# Swapping residues in a nanobody against a Streptomyces enzyme

The target was an aminotransferase class I/II-fold pyridoxal phosphate-dependent enzyme from Streptomyces.

Target sequence: PAPRARIAHGVLGYTDWRHEDFLSALRHWFTTRYDTELDTDRVVYAPSVLNQVSQLLRMWSAPGDGVVVHTPTYDGFRKAVGGLGRELRGVPVGDTAALERELARGDSRVLILCSPHNPTGRVWTESELTAFARLAAAYDVAVISDEIHADFVHPEFVPAGRRHLPWTRFGTGRWAIVTSASKSFNFPALSGSYGIIGDPDDHAEFMRRMLTAEGLASPAVLTLT

Starting nanobody, numbered sequentially along the chain: EVQLVESGGGLVQAGGSLRLFCAASGFDVSGYSMAWLRQAPGKRREWVALIYPGGTANYADSVKDRFTISRDNAKNTVSLQMNSLKPEDTAIYFCARRGRYAWGLWGQGTQVTVSS

The two are predicted to dock like this:
Amino acid sequence: PAPRARIAHGVLGYTDWRHEDFLSALRHWFTTRYDTELDTDRVVYAPSVLNQVSQLLRMWSAPGDGVVVHTPTYDGFRKAVGGLGRELRGVPVGDTAALERELARGDSRVLILCSPHNPTGRVWTESELTAFARLAAAYDVAVISDEIHADFVHPEFVPAGRRHLPWTRFGTGRWAIVTSASKSFNFPALSGSYGIIGDPDDHAEFMRRMLTAEGLASPAVLTLT
Amino acid sequence: EVQLVESGGGLVQAGGSLRLFCAASGFDVSGYSMAWLRQAPGKRREWVALIYPGGTANYADSVKDRFTISRDNAKNTVSLQMNSLKPEDTAIYFCARRGRYAWGLWGQGTQVTVSS
Repeated sequence: PAPRARIAHGVLGYTDWRHEDFLSALRHWFTTRYDTELDTDRVVYAPSVLNQVSQLLRMWSAPGDGVVVHTPTYDGFRKAVGGLGRELRGVPVGDTAALERELARGDSRVLILCSPHNPTGRVWTESELTAFARLAAAYDVAVISDEIHADFVHPEFVPAGRRHLPWTRFGTGRWAIVTSASKSFNFPALSGSYGIIGDPDDHAEFMRRMLTAEGLASPAVLTLT
Repeated sequence: EVQLVESGGGLVQAGGSLRLFCAASGFDVSGYSMAWLRQAPGKRREWVALIYPGGTANYADSVKDRFTISRDNAKNTVSLQMNSLKPEDTAIYFCARRGRYAWGLWGQGTQVTVSS
């Protein structure tokens, strides 16, 4: 209904101050929760996390290319990767040699990193994330960091001193964070996904693809509910 | 004007060797991941070898230990040394520069035919 972001044009102009309020709240959340200064000029929107992942896969890979994940993996990624004609390549959590082997294949183009890892709940250490970033850079692999569960990390269920570290702190080259607006932000209820694309040219390219009428959804409009 | 031109293909007996060359113009090969791919009749194009800007090389399992990719930054070329050739290595071999969003630049390809 009327509180939704501007749906008719696929743009967040429905309430420009609500858009700015969202970005302000997001900056505050990243600063206070993750000790991270967020560049909100890199924020993007999509109708769902899987939609955003699919658009990024189309941007950073071609049919037949490999997409690497840690196993066990969310079935939605298997369906999205397979549905786009890419090959899903699984690597056991914690097996760094296997991860490097799969990323080093000349047709591996994307790593989907679940951070924290669903379904295991593993919260990655700074050392692990640094290693993932080094490997992705060394082998020219784009990283899609799915952080939909980051806001629900509970200290009593992880080793002491371990907390979620967002990919913004580690990413170089081609990377994106995908996540959903969630009630843990205490924003106005929003449905859909937001993300962060690190490289400004990649951000512009994503926006260009989202705005075209090539059978892809317009840039996501966060729906107030 | 960015361009890749392959050469060095030909007919060779099984067990023989061949060296392919890829001359690049309009950009420095040292700044990009450069690759050789091949396409046999009726098959889809497959990756064969890749060299990253830092110099690390990786190979498809089917050619590992038989093929060597290398880069000469001074001559701005990429080459593929192919040893112990087998009939299944028969294909058109393409030099490519890996693009940010897709394989962005391709050569015309050079035919390699390995006879029994």

All structures and binding effects described here were predicted by computer, and none was measured in a laboratory.

Variant 1. The first swap was Tyr52→Phe in the nanobody's CDR2, where the tyrosine had hydrogen-bonded to the backbone of target Ala104 and rested against target Tyr139. Predicted affinity rose, and this variant became the incumbent. In a shifted pose, Phe52 lay against target Ala104, Gly106 and Tyr139. Binder Ser33 and Pro53 reached target Asp140, and binder Gly54 bonded to target Ala138, while binder Trp47 and Gly99 lost contacts. Removing the hydroxyl probably let the ring and its neighbours settle differently.

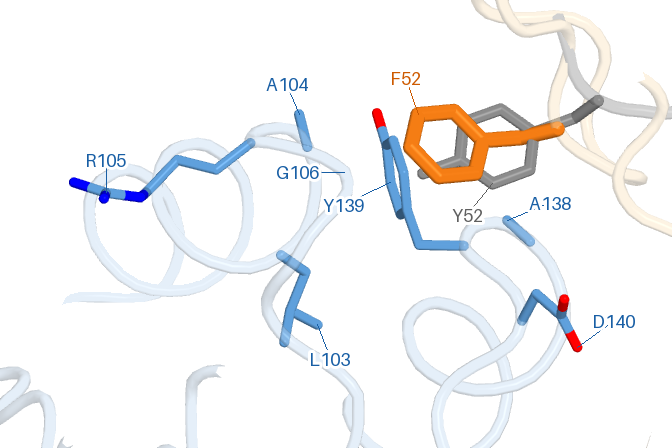
Tyr52→Phe is shown with the old side chain gray, the new one orange and target residues, including Ala104, Gly106 and Tyr139, blue. Dashes in these pictures mark polar contacts in a single prediction; the discussion ignores those that don't recur across predictions.

Variant 2. Ser33→Val/Pro53→Val/Asn58→Ser changed two residues touching target Asp140, the serine through a hydrogen bond, and an asparagine bonded to the backbone of target Ala104 and Arg105. The variant came out far behind the incumbent in the prediction. No reliable binding pose emerged. Valine cannot replace serine's hydrogen bond, and serine has less reach than asparagine, but the three effects could not be separated.

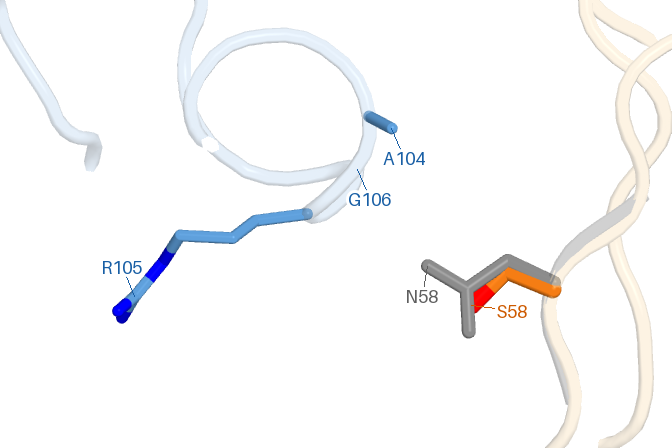
Asn58→Ser is overlaid on the incumbent's pose beside target Ala104, Arg105 and Gly106.

Variant 3. Next came Leu50→Ile/Arg98→Lys/Tyr101→Val. Leu50 had grazed target Gly106, and Arg98 had bonded to that glycine's backbone while lying against target Arg109. Tyr101 had contacted target Met59, Trp60 and Glu205 and hydrogen-bonded to Asp202. The modelled interface deteriorated. The nanobody docked differently, with Ile50 against target Pro63 and Gly85, Lys98 in a salt bridge with target Asp65, and Val101 just reaching that aspartate. Losing two CDR3 contact residues together may have released the original site.

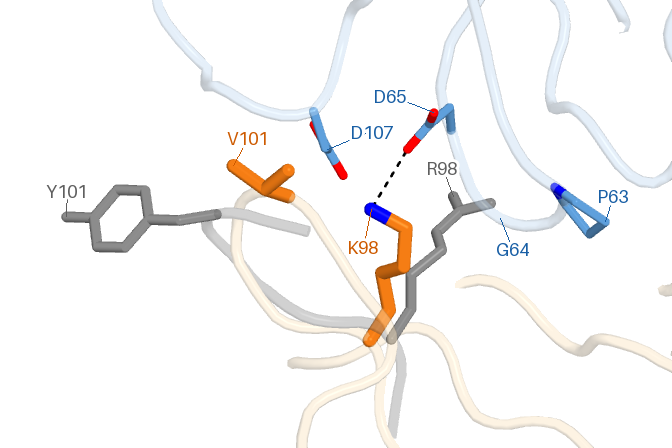
Arg98→Lys/Tyr101→Val appears near target Pro63, Gly64 and Asp65, with the incumbent superposed on the variant's pose.

Variant 4. Phe52→Tyr/Gly54→Leu restored the hydroxyl to the ring that touched target Ala104, Gly106 and Tyr139, and replaced a glycine bonded backbone to backbone with target Ala138. The pair was predicted to impair binding. Tyr52 now met target Tyr139 and Asp140, Leu54 met target Ala137, and binder Asn58 lost its bond to target Arg105. Given variant 1, the hydroxyl was a plausible cause, though the leucine's share remained unknown.

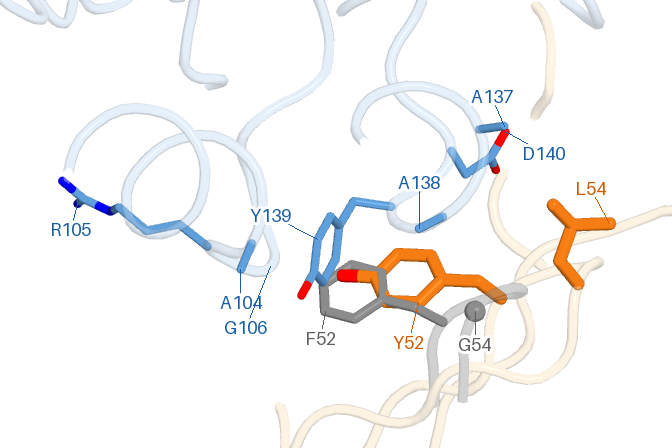
Phe52→Tyr/Gly54→Leu is shown with target Ala104 to Gly106 and Ala137 to Asp140.

Variant 5. In Gly54→Leu/Asn58→Ser/Gly99→Thr, the first two old residues had bonded to the target backbone, Gly54 at Ala138 and Asn58 at Ala104 and Arg105. Gly99 had only brushed target Arg109. Predicted affinity fell sharply, and the nanobody could not be placed with confidence. Shortening residue 58, as in variant 2, may have contributed, as may the replacement of two flexible glycines.

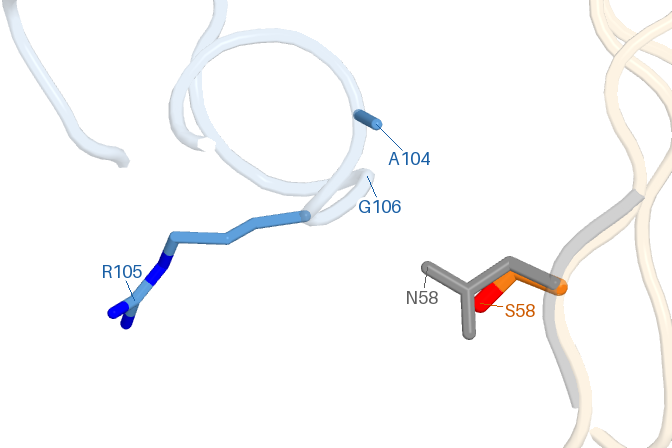
Asn58→Ser is drawn in the incumbent's pose, facing target Ala104, Arg105 and Gly106.

Variant 6. Phe52→Leu/Asn58→Asp replaced the ring lying on target Ala104, Gly106 and Tyr139, along with the amide bonded to the backbone of target Ala104 and Arg105. The combination was predicted to be strongly deleterious, and it yielded no trustworthy pose. Leucine lacks a flat aromatic face, and a charged aspartate side chain cannot donate a hydrogen bond to a backbone carbonyl, so either swap could have been responsible.

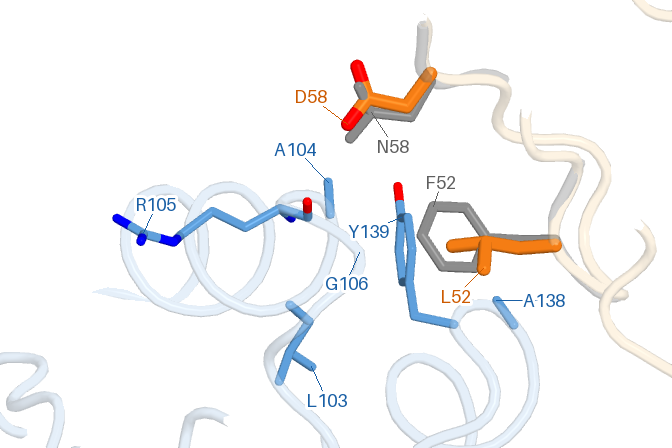
Phe52→Leu/Asn58→Asp is mapped onto the incumbent's pose near target Ala104, Arg105, Gly106 and Tyr139.

Variant 7. Ser33→Asp/Arg98→Gly/Tyr101→Phe altered three hydrogen-bonding residues, whose target partners had been Asp140, the Gly106 backbone and Asp202, respectively. In the prediction it finished far behind the incumbent, with no dependable pose to inspect. Chemistry suggested three possible costs: Asp33 would face another negative charge, Gly98 had no side chain to reach the target loop, and Phe101 lacked a hydroxyl to bond with.

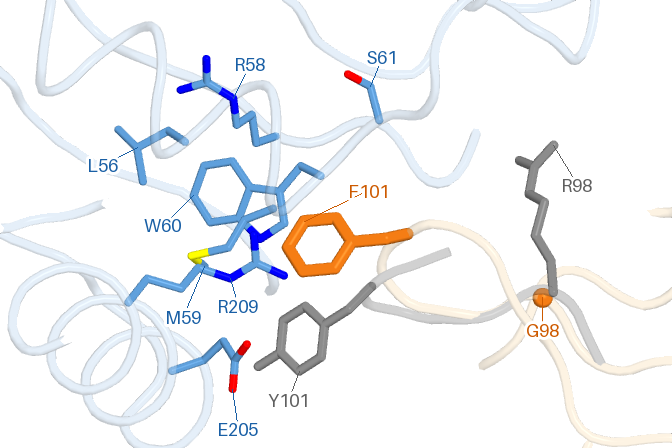
Arg98→Gly/Tyr101→Phe is overlaid on the incumbent's pose, with target Met59, Trp60 and Glu205 among the residues drawn.

Variant 8. Pro53→Val was tried alone, at a CDR2 proline that had leaned on target Asp140. Predicted affinity fell. Val53 made no lasting target contact, binder Ser33 lost its bond to Asp140, and binder Phe52 left target Ala104 and Gly106. New contacts from binder Trp47, Leu50 and Gly99 apparently did not compensate. Proline's restricted backbone may have helped hold the loop in a suitable shape.

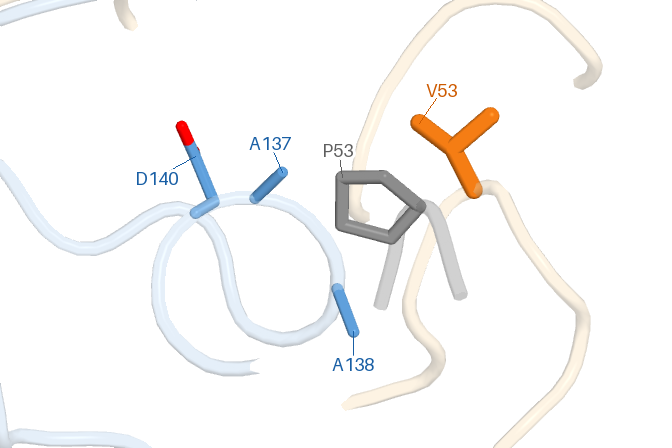
Pro53→Val is shown beside target Ala137, Ala138 and Asp140.

Variant 9. Ser33→Thr/Phe52→Met exchanged the serine bonded to target Asp140 and the ring touching target Ala104, Gly106 and Tyr139. These swaps were predicted to impair binding severely. No convincing pose was found. Threonine keeps a hydroxyl but adds a methyl group that may have crowded the site, while methionine stays hydrophobic but trades a rigid ring for a flexible chain.

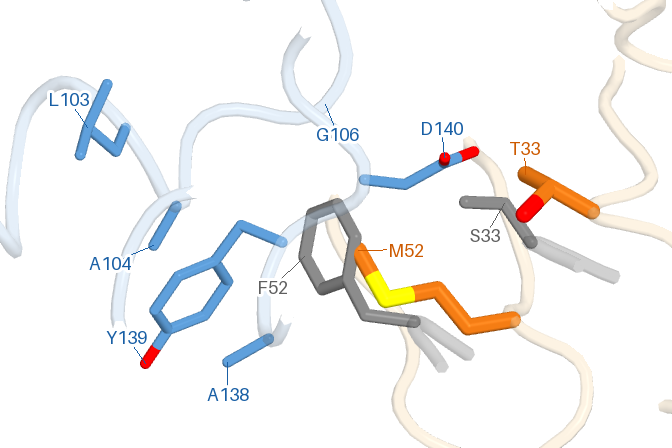
Ser33→Thr/Phe52→Met appears with target Ala104, Gly106, Tyr139 and Asp140.

Variant 10. Gly99→Thr, on its own, added a side chain to the CDR3 glycine that had lightly touched target Arg109. The swap was predicted to be deleterious. Thr99 found no steady partner, and the contacts did little to explain the result. Glycine allows backbone angles that threonine disfavors, so the cost may have lain in the loop's shape.

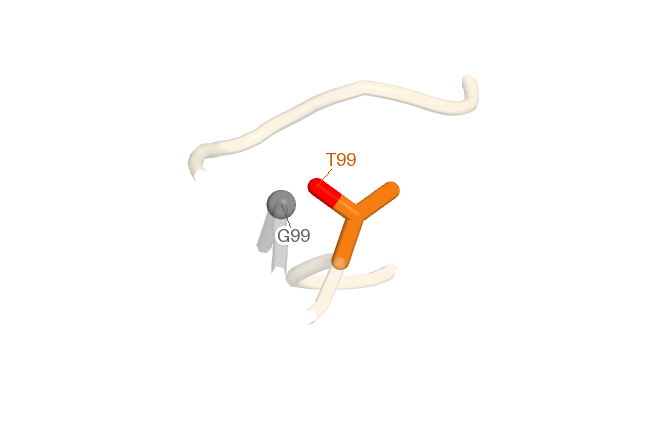
Gly99→Thr is shown with no target residue near enough to draw.

Variant 11. Ser33→Ala/Thr56→Ser removed the hydroxyl from a serine bonded to target Asp140 and the methyl group from a threonine resting on target Tyr139. The modelled interface deteriorated. Neither new residue kept a steady contact, and the pose shifted. Binder Trp47 gained target Arg105 to Asp107, while binder Phe52 lost Ala104 and Gly106, and binder Pro53 lost Asp140. Either small group may have helped to position the nanobody.

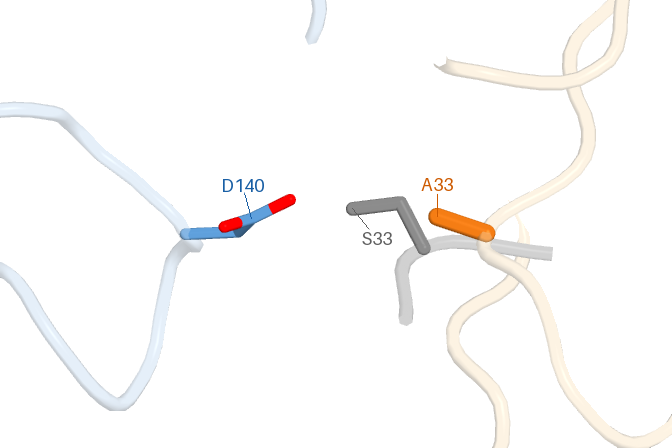
Ser33→Ala is shown next to target Asp140.

Variant 12. Asp28→Thr/Gly54→Leu/Asn58→Thr changed a CDR1 aspartate with no steady contact, the glycine bonded to target Ala138, and the asparagine bonded to target Ala104 and Arg105. It came out ahead in the prediction and became the incumbent. Thr28 made no steady contact either, Leu54 lay against target Ala137, and Thr58 kept the bond to the Ala104 backbone. Binder Trp47 gained target Gly106, while binder Phe52 traded target Ala104 and Gly106 for Asp140. Added nonpolar contact with a retained backbone bond may have helped, but no single swap could be credited, and Leu54 had also appeared in two losing variants.

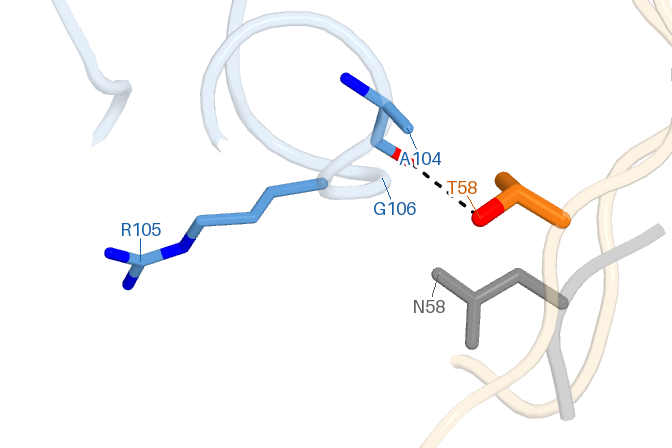
Asn58→Thr is shown beside target Ala104, Arg105 and Gly106.

Variant 13. Gly31→Asp/Ala57→Leu replaced two residues, in CDR1 and CDR2, that had no consistent contact with the target. The pair was predicted to improve binding, and both swaps were carried forward into a new incumbent. Neither new side chain engaged the target steadily. Elsewhere, binder Trp47 gained target Arg105 and binder Pro53 lost target Asp140. These contacts did not explain the gain, which may have been an indirect effect on the loops.

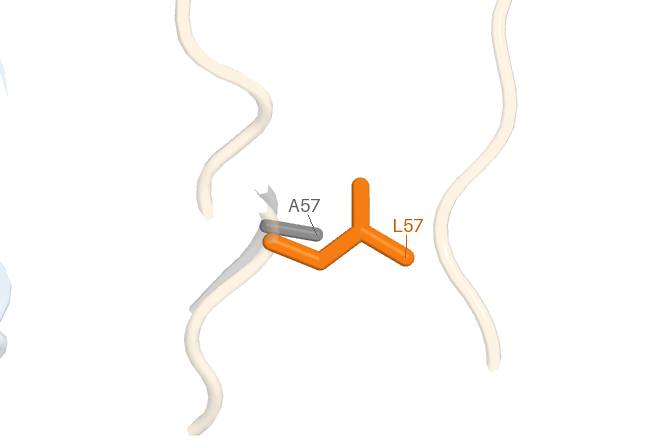
Ala57→Leu is shown with no target residue within drawing range.

Variant 14. Ser33→Val/Thr56→Asn replaced the serine bonded to target Asp140 and a threonine that by now bonded to the backbone of target Ala138 and nestled against Ala138 and Tyr139. Predicted affinity fell steeply, leaving no reliable pose. Both swaps could have disturbed the hold on this short stretch of the target, since valine has no hydroxyl and asparagine places its polar group farther out than threonine does.

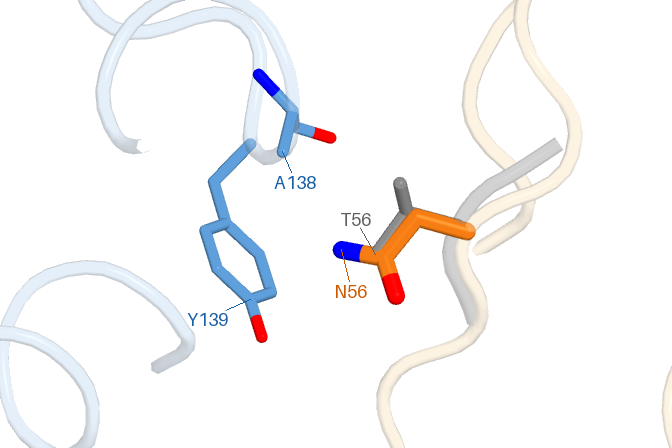
Thr56→Asn is overlaid on the incumbent's pose beside target Ala138 and Tyr139.

Variant 15. Thr56→Asn/Thr58→Ser changed two CDR2 threonines that had each combined close packing with a bond to the target backbone, at Ala138 and Ala104 respectively. The variant came out behind in the prediction. The pose shifted, with Asn56 hydrogen-bonding to target Glu87, Ser58 skimming target Gly85, and binder Arg100 no longer pressed against target Asp202. The threonines had probably helped keep CDR2 aligned on its site.

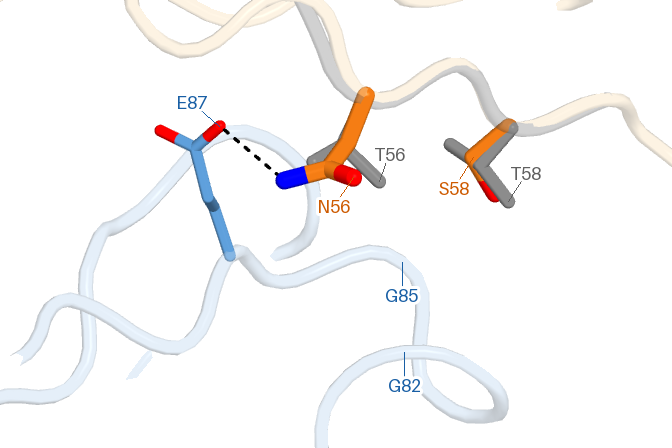
Thr56→Asn/Thr58→Ser appears near target Gly82, Gly85 and Glu87, with the incumbent superposed on the variant's pose.

Variant 16. Thr56→Asn was tried alone, replacing the threonine that touched target Ala138 and Tyr139 and bonded to the Ala138 backbone. It was predicted to be strongly deleterious, and no pose could be assigned with confidence. Threonine's compact pairing of hydroxyl and methyl probably suited this spot. This swap could therefore have accounted for variant 14 by itself, although the contacts did not explain why variant 15 suffered less.

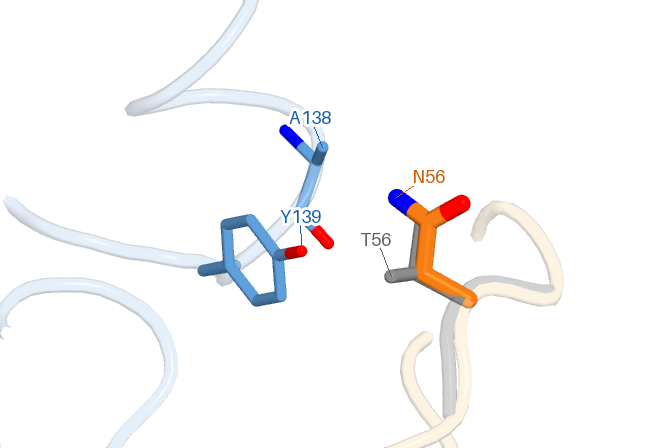
Thr56→Asn is drawn in the incumbent's pose with target Ala138 and Tyr139.

The best design overall was variant 13, which came out far ahead of the starting nanobody in the prediction and had a confidently modelled interface. It carried Asp28→Thr/Gly31→Asp/Tyr52→Phe/Gly54→Leu/Ala57→Leu/Asn58→Thr.

Final sequence: EVQLVESGGGLVQAGGSLRLFCAASGFTVSDYSMAWLRQAPGKRREWVALIFPLGTLTYADSVKDRFTISRDNAKNTVSLQMNSLKPEDTAIYFCARRGRYAWGLWGQGTQVTVSS

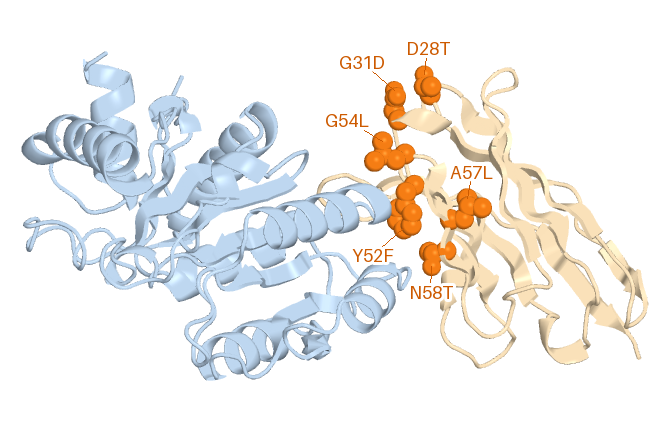
The whole final complex is shown with the target pale blue, the binder pale orange and the side chains that differ from the start as orange spheres.

Against this target, the predictions favored a CDR2 that bridged two stretches where helix meets loop, target Ala104 to Gly106 and Ala137 to Asp140. The clearest preferences, from single swaps, were phenylalanine over tyrosine at binder position 52, proline over valine at 53, and threonine over asparagine at 56. Combined swaps gave weaker support to a small hydroxyl-bearing serine at 33 for target Asp140, a hydrophobic leucine at 54 for target Ala137, and threonine or asparagine at 58 to bond with the target Ala104 backbone. Binder Trp47 and Leu50 added packing around target Gly106.

The predictions also favored keeping the CDR3 residues that were tested. Binder Arg98 bonded to the target Gly106 backbone despite the like charge of nearby Arg109, and glycine was preferred to threonine at binder position 99. Binder Tyr101 offered a ring to target Met59 and Trp60 and a hydrogen bond to Asp202. Binder Arg100, never varied, supplied a positive charge for salt bridges with target Asp199 and Asp202.

The changes to avoid, on these predictions, were asparagine at binder position 56 and branched replacements for Pro53 or Gly99. Variants that replaced Ser33, removed the ring at 52, put serine or aspartate at 58, or altered Arg98 and Tyr101 also fell behind, though each of those changes was tried only alongside others.